User: The target is the Asp23/Gls24 family envelope stress response protein from Rhodococcus.

Target sequence: MTTPAEPAELAAAAALQVPGVAELHGGAFGEVATYLPGRRVTGIRLGADTCAVHLVVEYPADLYAVAAAVRDRLRPLVGVPVDVTIEDLRTPSPDGEHPTSEVTQ

Starting minibinder: GKEIIIRKQKGPGEELIIRADKNTLTVEYKGLKVKILFKDQSPEEVLLKIKFLVENGIIEELSEEFEKVLSENKFPSIIEEIKELFQ

The two are predicted to dock like this:
């Protein structure tokens, strides 16, 4: 016996399947989340009138295309308009190695 | 810290909002909100992100306020490269 998936959980799974999306992001203070009995969906804040989705996107990417794809996939799952925020852009590791050109300031 | 907010009306329903503090730059335009972290980011990483915003038509000019944000966050070296994007 399994608990049926909630719309926010379906939305999180769908967002992660969009090419270019690296992960969901809960905001600087963990404030972007949907709270369910006994669990939390990070990166999705599902409200009565809108659904906020916060992402980390792999760079380089067509940012509007990624956002549009996320909106299109999530809208039927959550039933309200979807607002996308990109919290960060992440580059793929070039060859998985080494002190590349990263500099900490 | 101090937050700088730049608002520019680009057309009906098309407001550009740039918010900056010592740690982050946030740009909102045409339904997309993108954050750029200054902390722990190389100047090259920040430049690439800004180039993408320029390429997507989100940032069309380098305002004095925006230049100040970059200078105050120890990224003066990329200001000249950003200016070249608008040549």
């Amino acid at each position: 016996m399994t608990t049926p998936a909630e719309p926010a959980e379906l939305a999180a799974a769908a967002a992660l399947q969009v090419p270019g999306v690296a992960e969901l992001h809960g905001g600087a203070f963990g404030e972007v989340a949907t709270y369910l009995p006994g669990r939390r969906v990070t990166g999705i804040r599902l409200g009565a009138d809108t659904c906020a989705v916060h992402l980390v996107v792999e760079y380089p990417a067509d940012l509007y295309a990624v956002a549009a794809a996320v909106r299109d996939r999530l809208r039927p799952l959550v039933g309200v308009p979807v607002d996308v925020t990109i919290e960060d852009l992440r580059t793929p590791s070039p060859d998985g190695e080494h002190p590349t050109s990263e500099v900490t300031q | 810290g101090k937050e700088i907010i730049i608002r520019k009306q680009k057309g009906p329903g098309e407001e550009l909002i740039i918010r900056a503090d010592k740690n982050t730059l946030t740009v909102e335009y045409k339904g997309l909100k993108v954050k750029i972290l200054f902390k722990d980011q190389s100047p090259e990483e920040v430049l690439l992100k800004i180039k993408f915003l320029v390429e997507n038509g989100i940032i069309e000019e380098l305002s004095e306020e925006f230049e100040k944000v970059l200078s105050e966050n120890k990224f003066p070296s990329i200001i000249e490269e950003i200016k070249e994007l608008f040549q």

Reply: Every structure and binding outcome here is a computational prediction, not a measurement.

User: Would K35E/L37F/D40K be worth keeping for binding?

Reply: No, predicted binding declines sharply. Binder Lys35 starts out in a salt bridge with target Glu87, while binder Leu37 and Asp40 have no steady contacts. The candidate cannot be placed confidently on the target. Glutamate may repel Glu87, though the three mutations can't be separated.

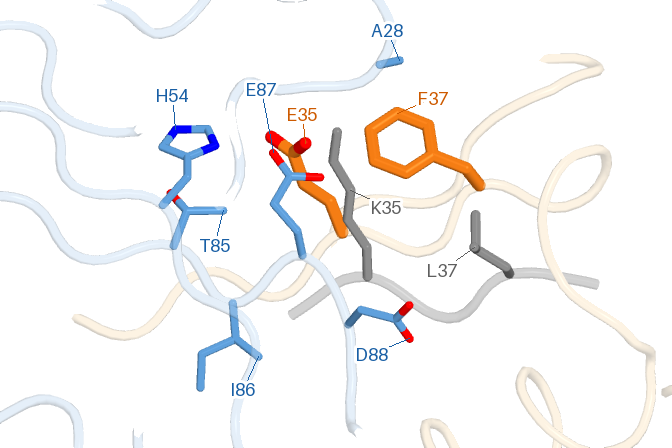
K35E and L37F near target Ile86, Glu87 and Asp88, with old side chains gray, new ones orange and target residues blue. Throughout, dashed lines are the polar contacts of just the one model drawn; the discussion ignores those that don't recur across predictions.

User: How would you tag L32K/S42V: better, worse or tie?

Reply: Worse, by a wide predicted margin, with no reliable bound structure. Binder Ser42 is a loop residue without steady contacts, but Leu32, on the fourth strand, rests against target Leu63, Tyr64 and Ile86. Burying a charge in that hydrophobic patch is probably costly.

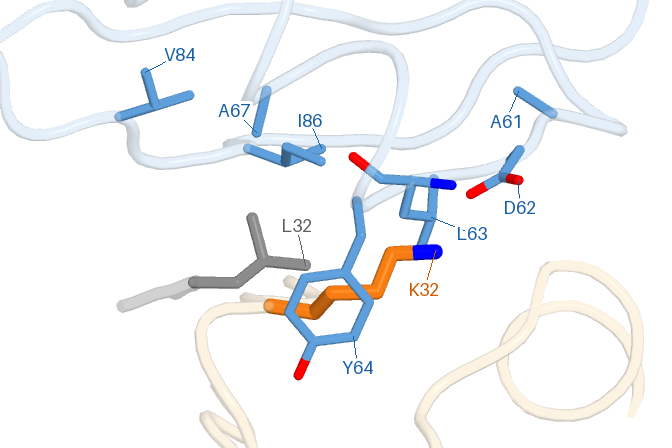
L32K, laid onto the earlier pose, near target Leu63, Tyr64 and Ile86.

User: Is L32R/F52H an improvement over the incumbent?

Reply: No, it's predicted to be a big step backward, and its placement is uncertain. Binder position 32 again gets a charge, while Phe52, in the first helix, trades its hydrophobic ring against target Tyr59 and Pro60 for a more polar one. Either could contribute.

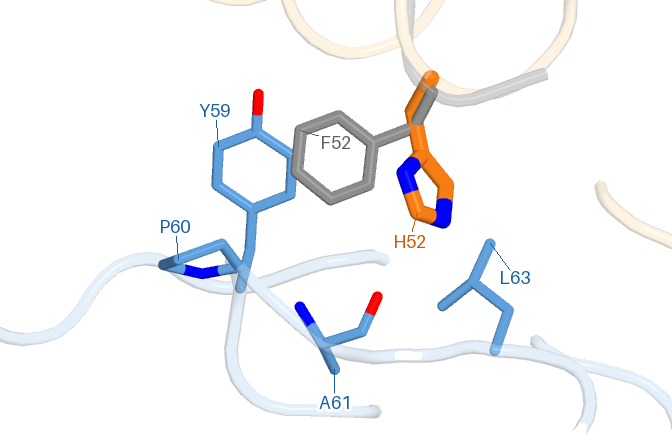
F52H, laid onto the earlier pose, near target Tyr59 and Pro60.

User: I only have budget for variants that improve binding. Does E28I/L37P qualify?

Reply: It qualifies; predicted binding goes up greatly, making it the incumbent. Binder Pro37 nestles against target Asp88, where leucine had no steady contact. Proline may also stiffen this end of the fourth strand. Binder position 28 has no lasting contact before or after, but could help indirectly.

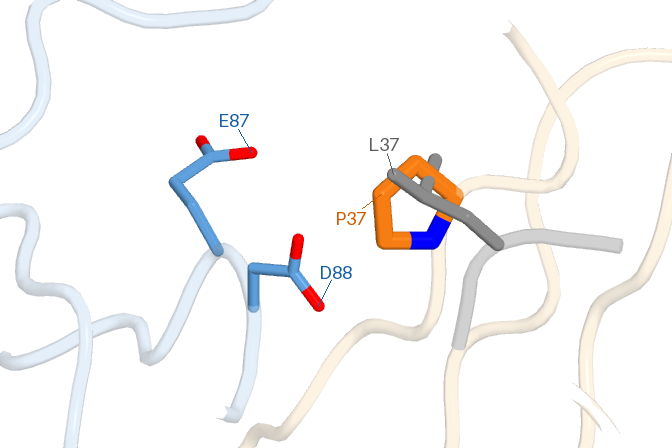
L37P beside target Glu87 and Asp88.

User: Is K33L/K49L worth adopting?

Reply: No, expected binding drops steeply, and no convincing pose emerges. In the incumbent, binder Lys33 lies against target Thr85 and pairs its backbone with Ile86. Binder Lys49 forms a salt bridge with target Asp88, hydrogen-bonds to the Leu89 backbone and touches Tyr59 and Leu89. Leucine can make neither polar interaction, a plausible cause, although K33L may contribute.

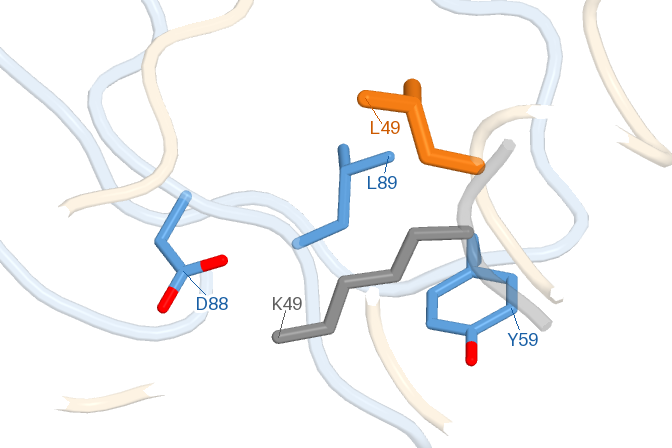
K49L, laid onto the earlier pose, near target Tyr59, Asp88 and Leu89.

User: Better, worse or tie for K30S/V34L/L48Y?

Reply: A predicted tie, so the incumbent stays. Binder Leu34 keeps valine's contacts with target Ile86 and Leu89. Binder Ser30 only grazes target Tyr64, which lysine leaned on, and Tyr29 loses its backbone hydrogen bond there. Meanwhile binder Tyr48 reaches target Thr91, and Phe52 and Glu55 add contacts around target Tyr59. Gains and losses may cancel.

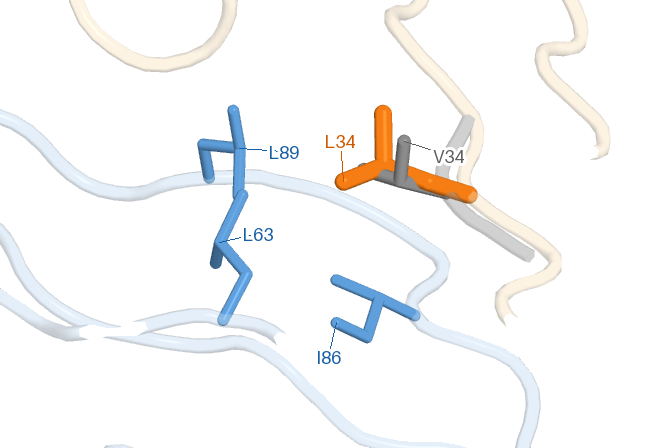
V34L near target Leu63, Ile86 and Leu89.

User: Does K33Y/V34Y improve on the incumbent?

Reply: No, it's a major setback in the predictions, with no dependable pose. Both binder positions lie on the strand that pairs with the target, Lys33 against target Thr85 and Val34 against Ile86 and Leu89. Tyrosine may be too bulky at 34, though neither mutation is tested alone.

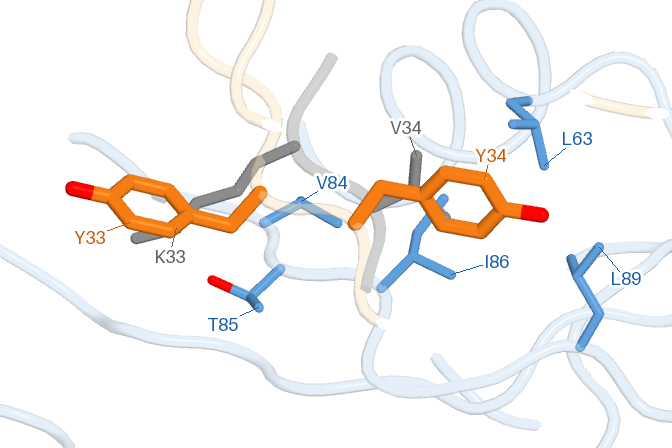
K33Y and V34Y near target Thr85, Ile86 and Leu89.

User: Does Y29M/K35E earn a place in my budget?

Reply: It doesn't; computed binding falls a long way. Binder Glu35 keeps the backbone hydrogen bond with target Ile86, but the salt bridge to Glu87 becomes a meeting of like charges. Binder Met29 rests on target Tyr64 without tyrosine's backbone hydrogen bond. Repulsion would fit both K35E candidates, and some added packing elsewhere fails to compensate.

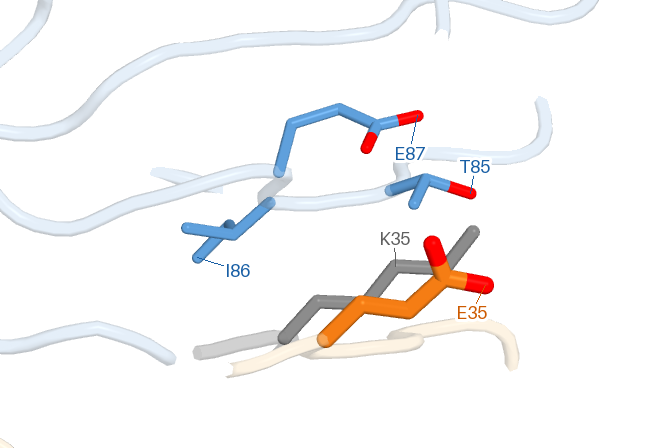
K35E beside target Thr85, Ile86 and Glu87.

User: Would L32R/V34T be a change to keep?

Reply: No, predicted binding declines heavily, and the binder finds no settled position. Binder Leu32 covers target Leu63 and Tyr64, and Val34 covers Ile86 and Leu89. A charge and a hydroxyl probably suit this greasy surface poorly.

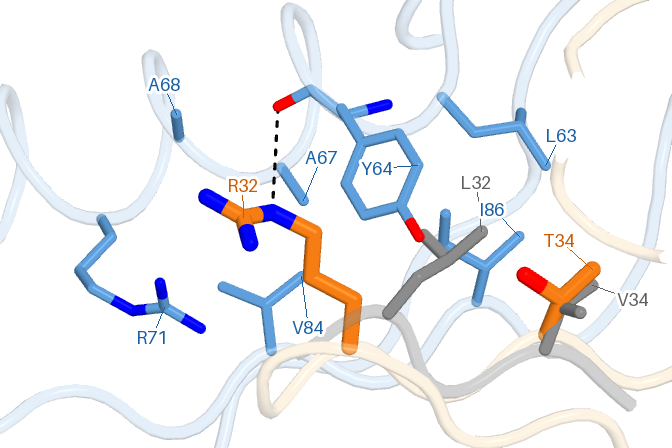
L32R and V34T near target Leu63, Tyr64 and Ile86.

User: Which tag does G11Y/K22E get?

Reply: Better, by prediction, and it becomes the incumbent. Neither binder position touches the target steadily, before or after. Elsewhere, binder Leu48 gains contact with target Thr91, and Phe52 with Glu58 and Ala61. The first helix may sit more snugly, but the contacts don't explain how these mutations would cause that.

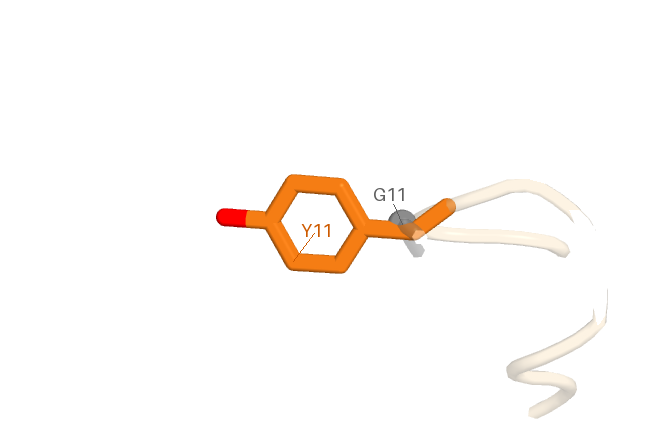
G11Y, with no target residue close enough to be drawn.

User: Does Y29H/K33E beat the incumbent?

Reply: No, it's expected to bind far more weakly. Binder His29 hydrogen-bonds to target Tyr64, which tyrosine only brushes in the incumbent, and binder Glu33 keeps lysine's contacts with target Thr85 and Ile86. However, binder Val34, Phe52 and Glu55 lose packing on target Leu89, Glu58 and Tyr59, respectively. New hydrogen bonds don't guarantee a better interface overall.

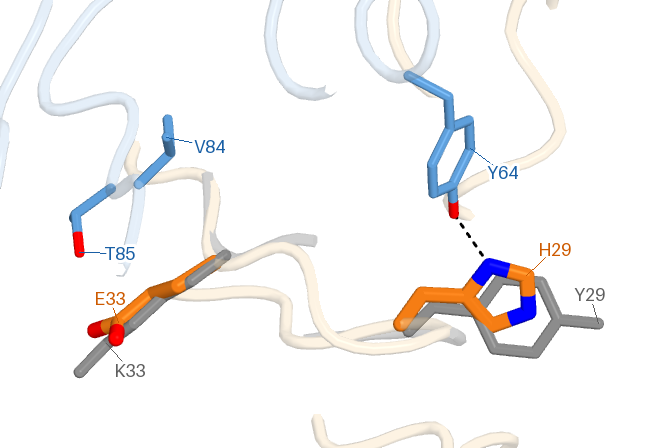
K33E and Y29H near target Tyr64, Val84 and Thr85.

User: Does D21N/K33E/E81P qualify for the budget?

Reply: It does; modelled binding goes up, and all three mutations carry forward. Binder Glu33 again preserves the contacts with target Thr85 and Ile86, while binder positions 21 and 81 make no steady ones. Binder Leu32 regains target Ile86, and Glu44 reaches target Pro94. K33E appears in both a loss and a gain, so its companions seem to matter, and no single mutation gets the credit.

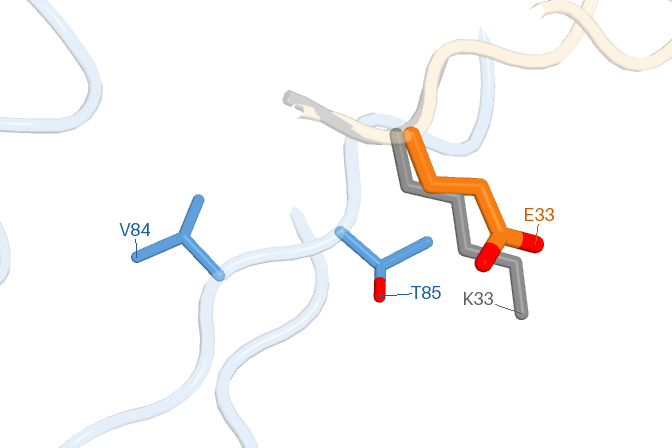
K33E beside target Val84 and Thr85.

User: Should I adopt E33K/P37L?

Reply: No, restoring these starting residues lowers predicted binding greatly. Binder Lys33 makes the same contacts as glutamate, but Leu37 hardly reaches target Asp88. Binder Glu44 and Leu48 lose target Pro94 and Thr91, although Gly31 gains a backbone hydrogen bond to target Arg71. This fits proline helping to seat that end of the interface, without isolating its effect.

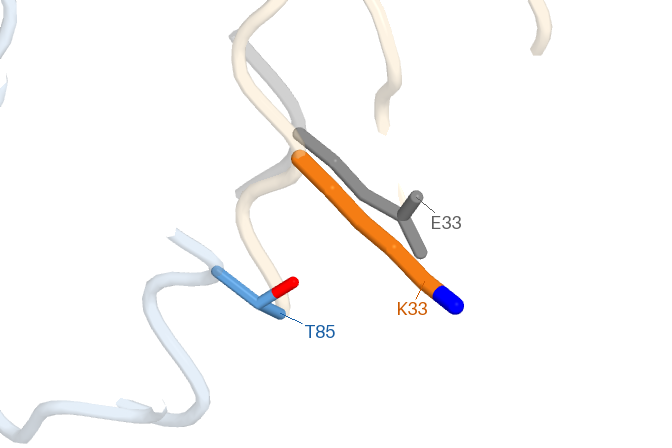
E33K beside target Thr85.

User: And the tag for E33K/P37L/F52N?

Reply: Worse in the predictions, though less severely than the previous candidate. Binder Lys33 holds its contacts, and Leu37 again slips from target Asp88. Binder Phe52 spreads from target Val57 through Ala61 and onto Leu63 and Leu89. Asparagine keeps only Tyr59, Pro60 and Leu89 for packing, but hydrogen-bonds to the Ala61 backbone. F52N is the only difference between these two candidates, so it appears to soften the loss, perhaps through that bond.

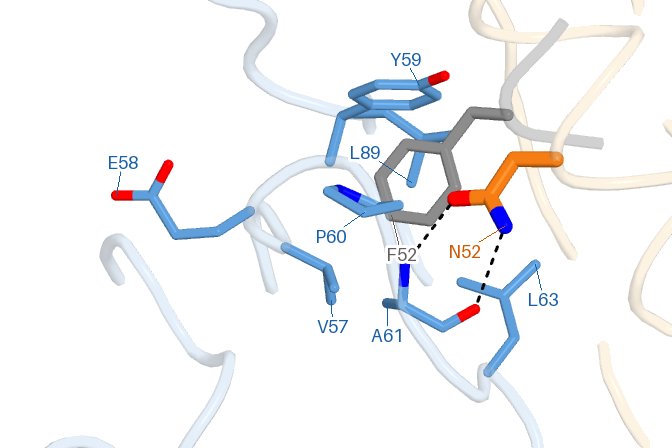
F52N near target Tyr59, Pro60, Ala61 and Leu89.

User: Is E44L/F52N an improvement?

Reply: No, it's predicted to be on par, so the incumbent stays. Binder Leu44 loses glutamate's contact with target Pro94, and Asn52 again trades broad packing for the bond to target Ala61. Binder Leu32 picks up target Ala67 and Val84, while Val34 shifts from target Leu89 to Leu63. An aromatic ring at 52 seems dispensable here.

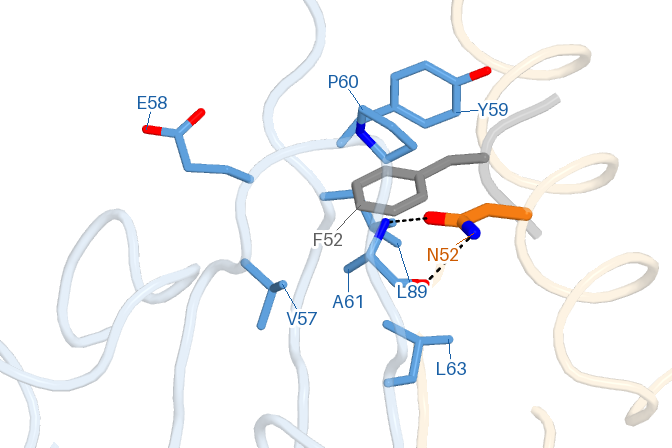
F52N near target Tyr59, Pro60, Ala61 and Leu63.

User: Is L32E/P37L/F52L worth my budget?

Reply: It isn't; predicted binding plunges, and no trustworthy complex forms. The binder puts a charge where Leu32 meets target Leu63, Tyr64 and Ile86, gives up the proline against target Asp88, and shrinks Phe52. Any could contribute, but position 32 now looks averse to charge of either sign.

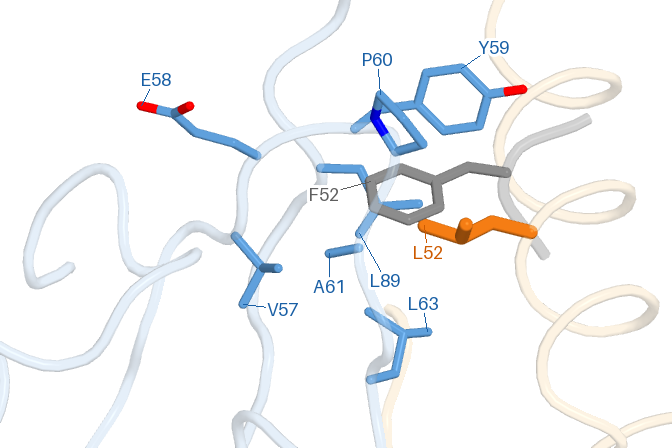
F52L near target Tyr59, Pro60 and Leu63.

User: Would K35Y/L48H be worth keeping?

Reply: No, computed binding declines steeply. Binder Tyr35 lies against target Thr85 and Glu87 and keeps the backbone bond to Ile86, but cannot form the salt bridge. Binder His48 loses leucine's contact with target Thr91 and only skims Tyr59. Either may matter, but the result suggests that packing cannot replace the positive charge at 35.

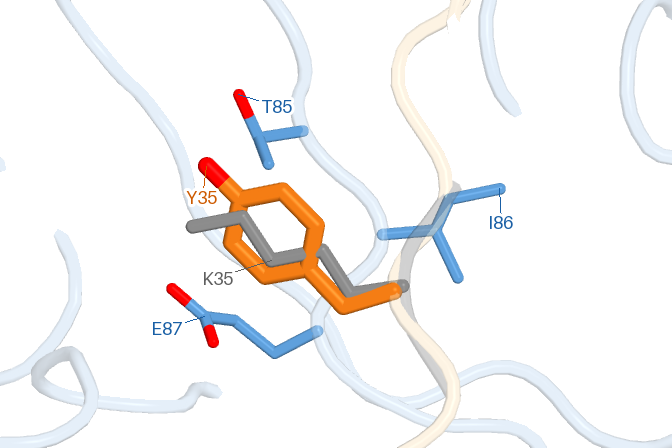
K35Y beside target Thr85, Ile86 and Glu87.

User: Which design is best overall, and what does this target want?

Reply: The best carries G11Y/D21N/K22E/E28I/K33E/L37P/E81P. It is predicted to bind far better than the start, with a confidently modelled interface.

Final sequence: GKEIIIRKQKYPGEELIIRANENTLTVIYKGLEVKIPFKDQSPEEVLLKIKFLVENGIIEELSEEFEKVLSENKFPSIIEPIKELFQ

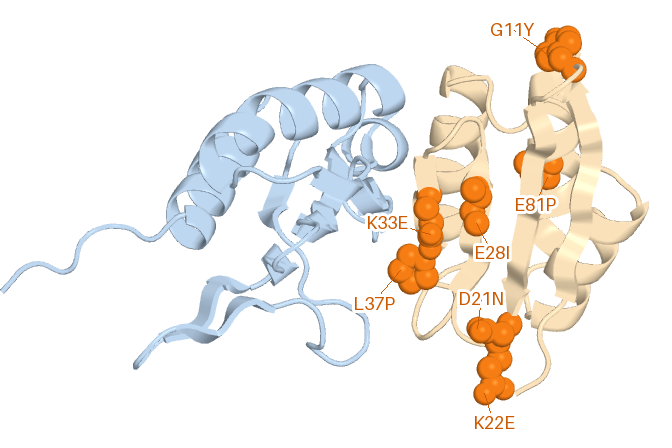
The final complex, with the target pale blue, the binder pale orange and side chains that differ from the start as orange spheres.

The predictions favor a binder strand that pairs with the target's Ile86 backbone through positions 33 and 35. That strand needs hydrophobic side chains of moderate size: leucine at 32, facing target Leu63, Tyr64 and Ile86, and valine or leucine at 34, facing Ile86 and Leu89. They also favor lysines at binder positions 35 and 49, opposite target Glu87 and Asp88, and proline at 37 against Asp88.

Binder position 52 covers the target's Tyr59 and Pro60 loop, with either phenylalanine's broad packing or asparagine's hydrogen bond. Position 33 accepts lysine or glutamate depending on context, and positions away from the interface can matter too.

Avoid charge at binder position 32, tyrosine or threonine at 34, replacing either salt-bridging lysine, and returning to leucine at 37. Since the mutations come in groups, each of these preferences remains an inference.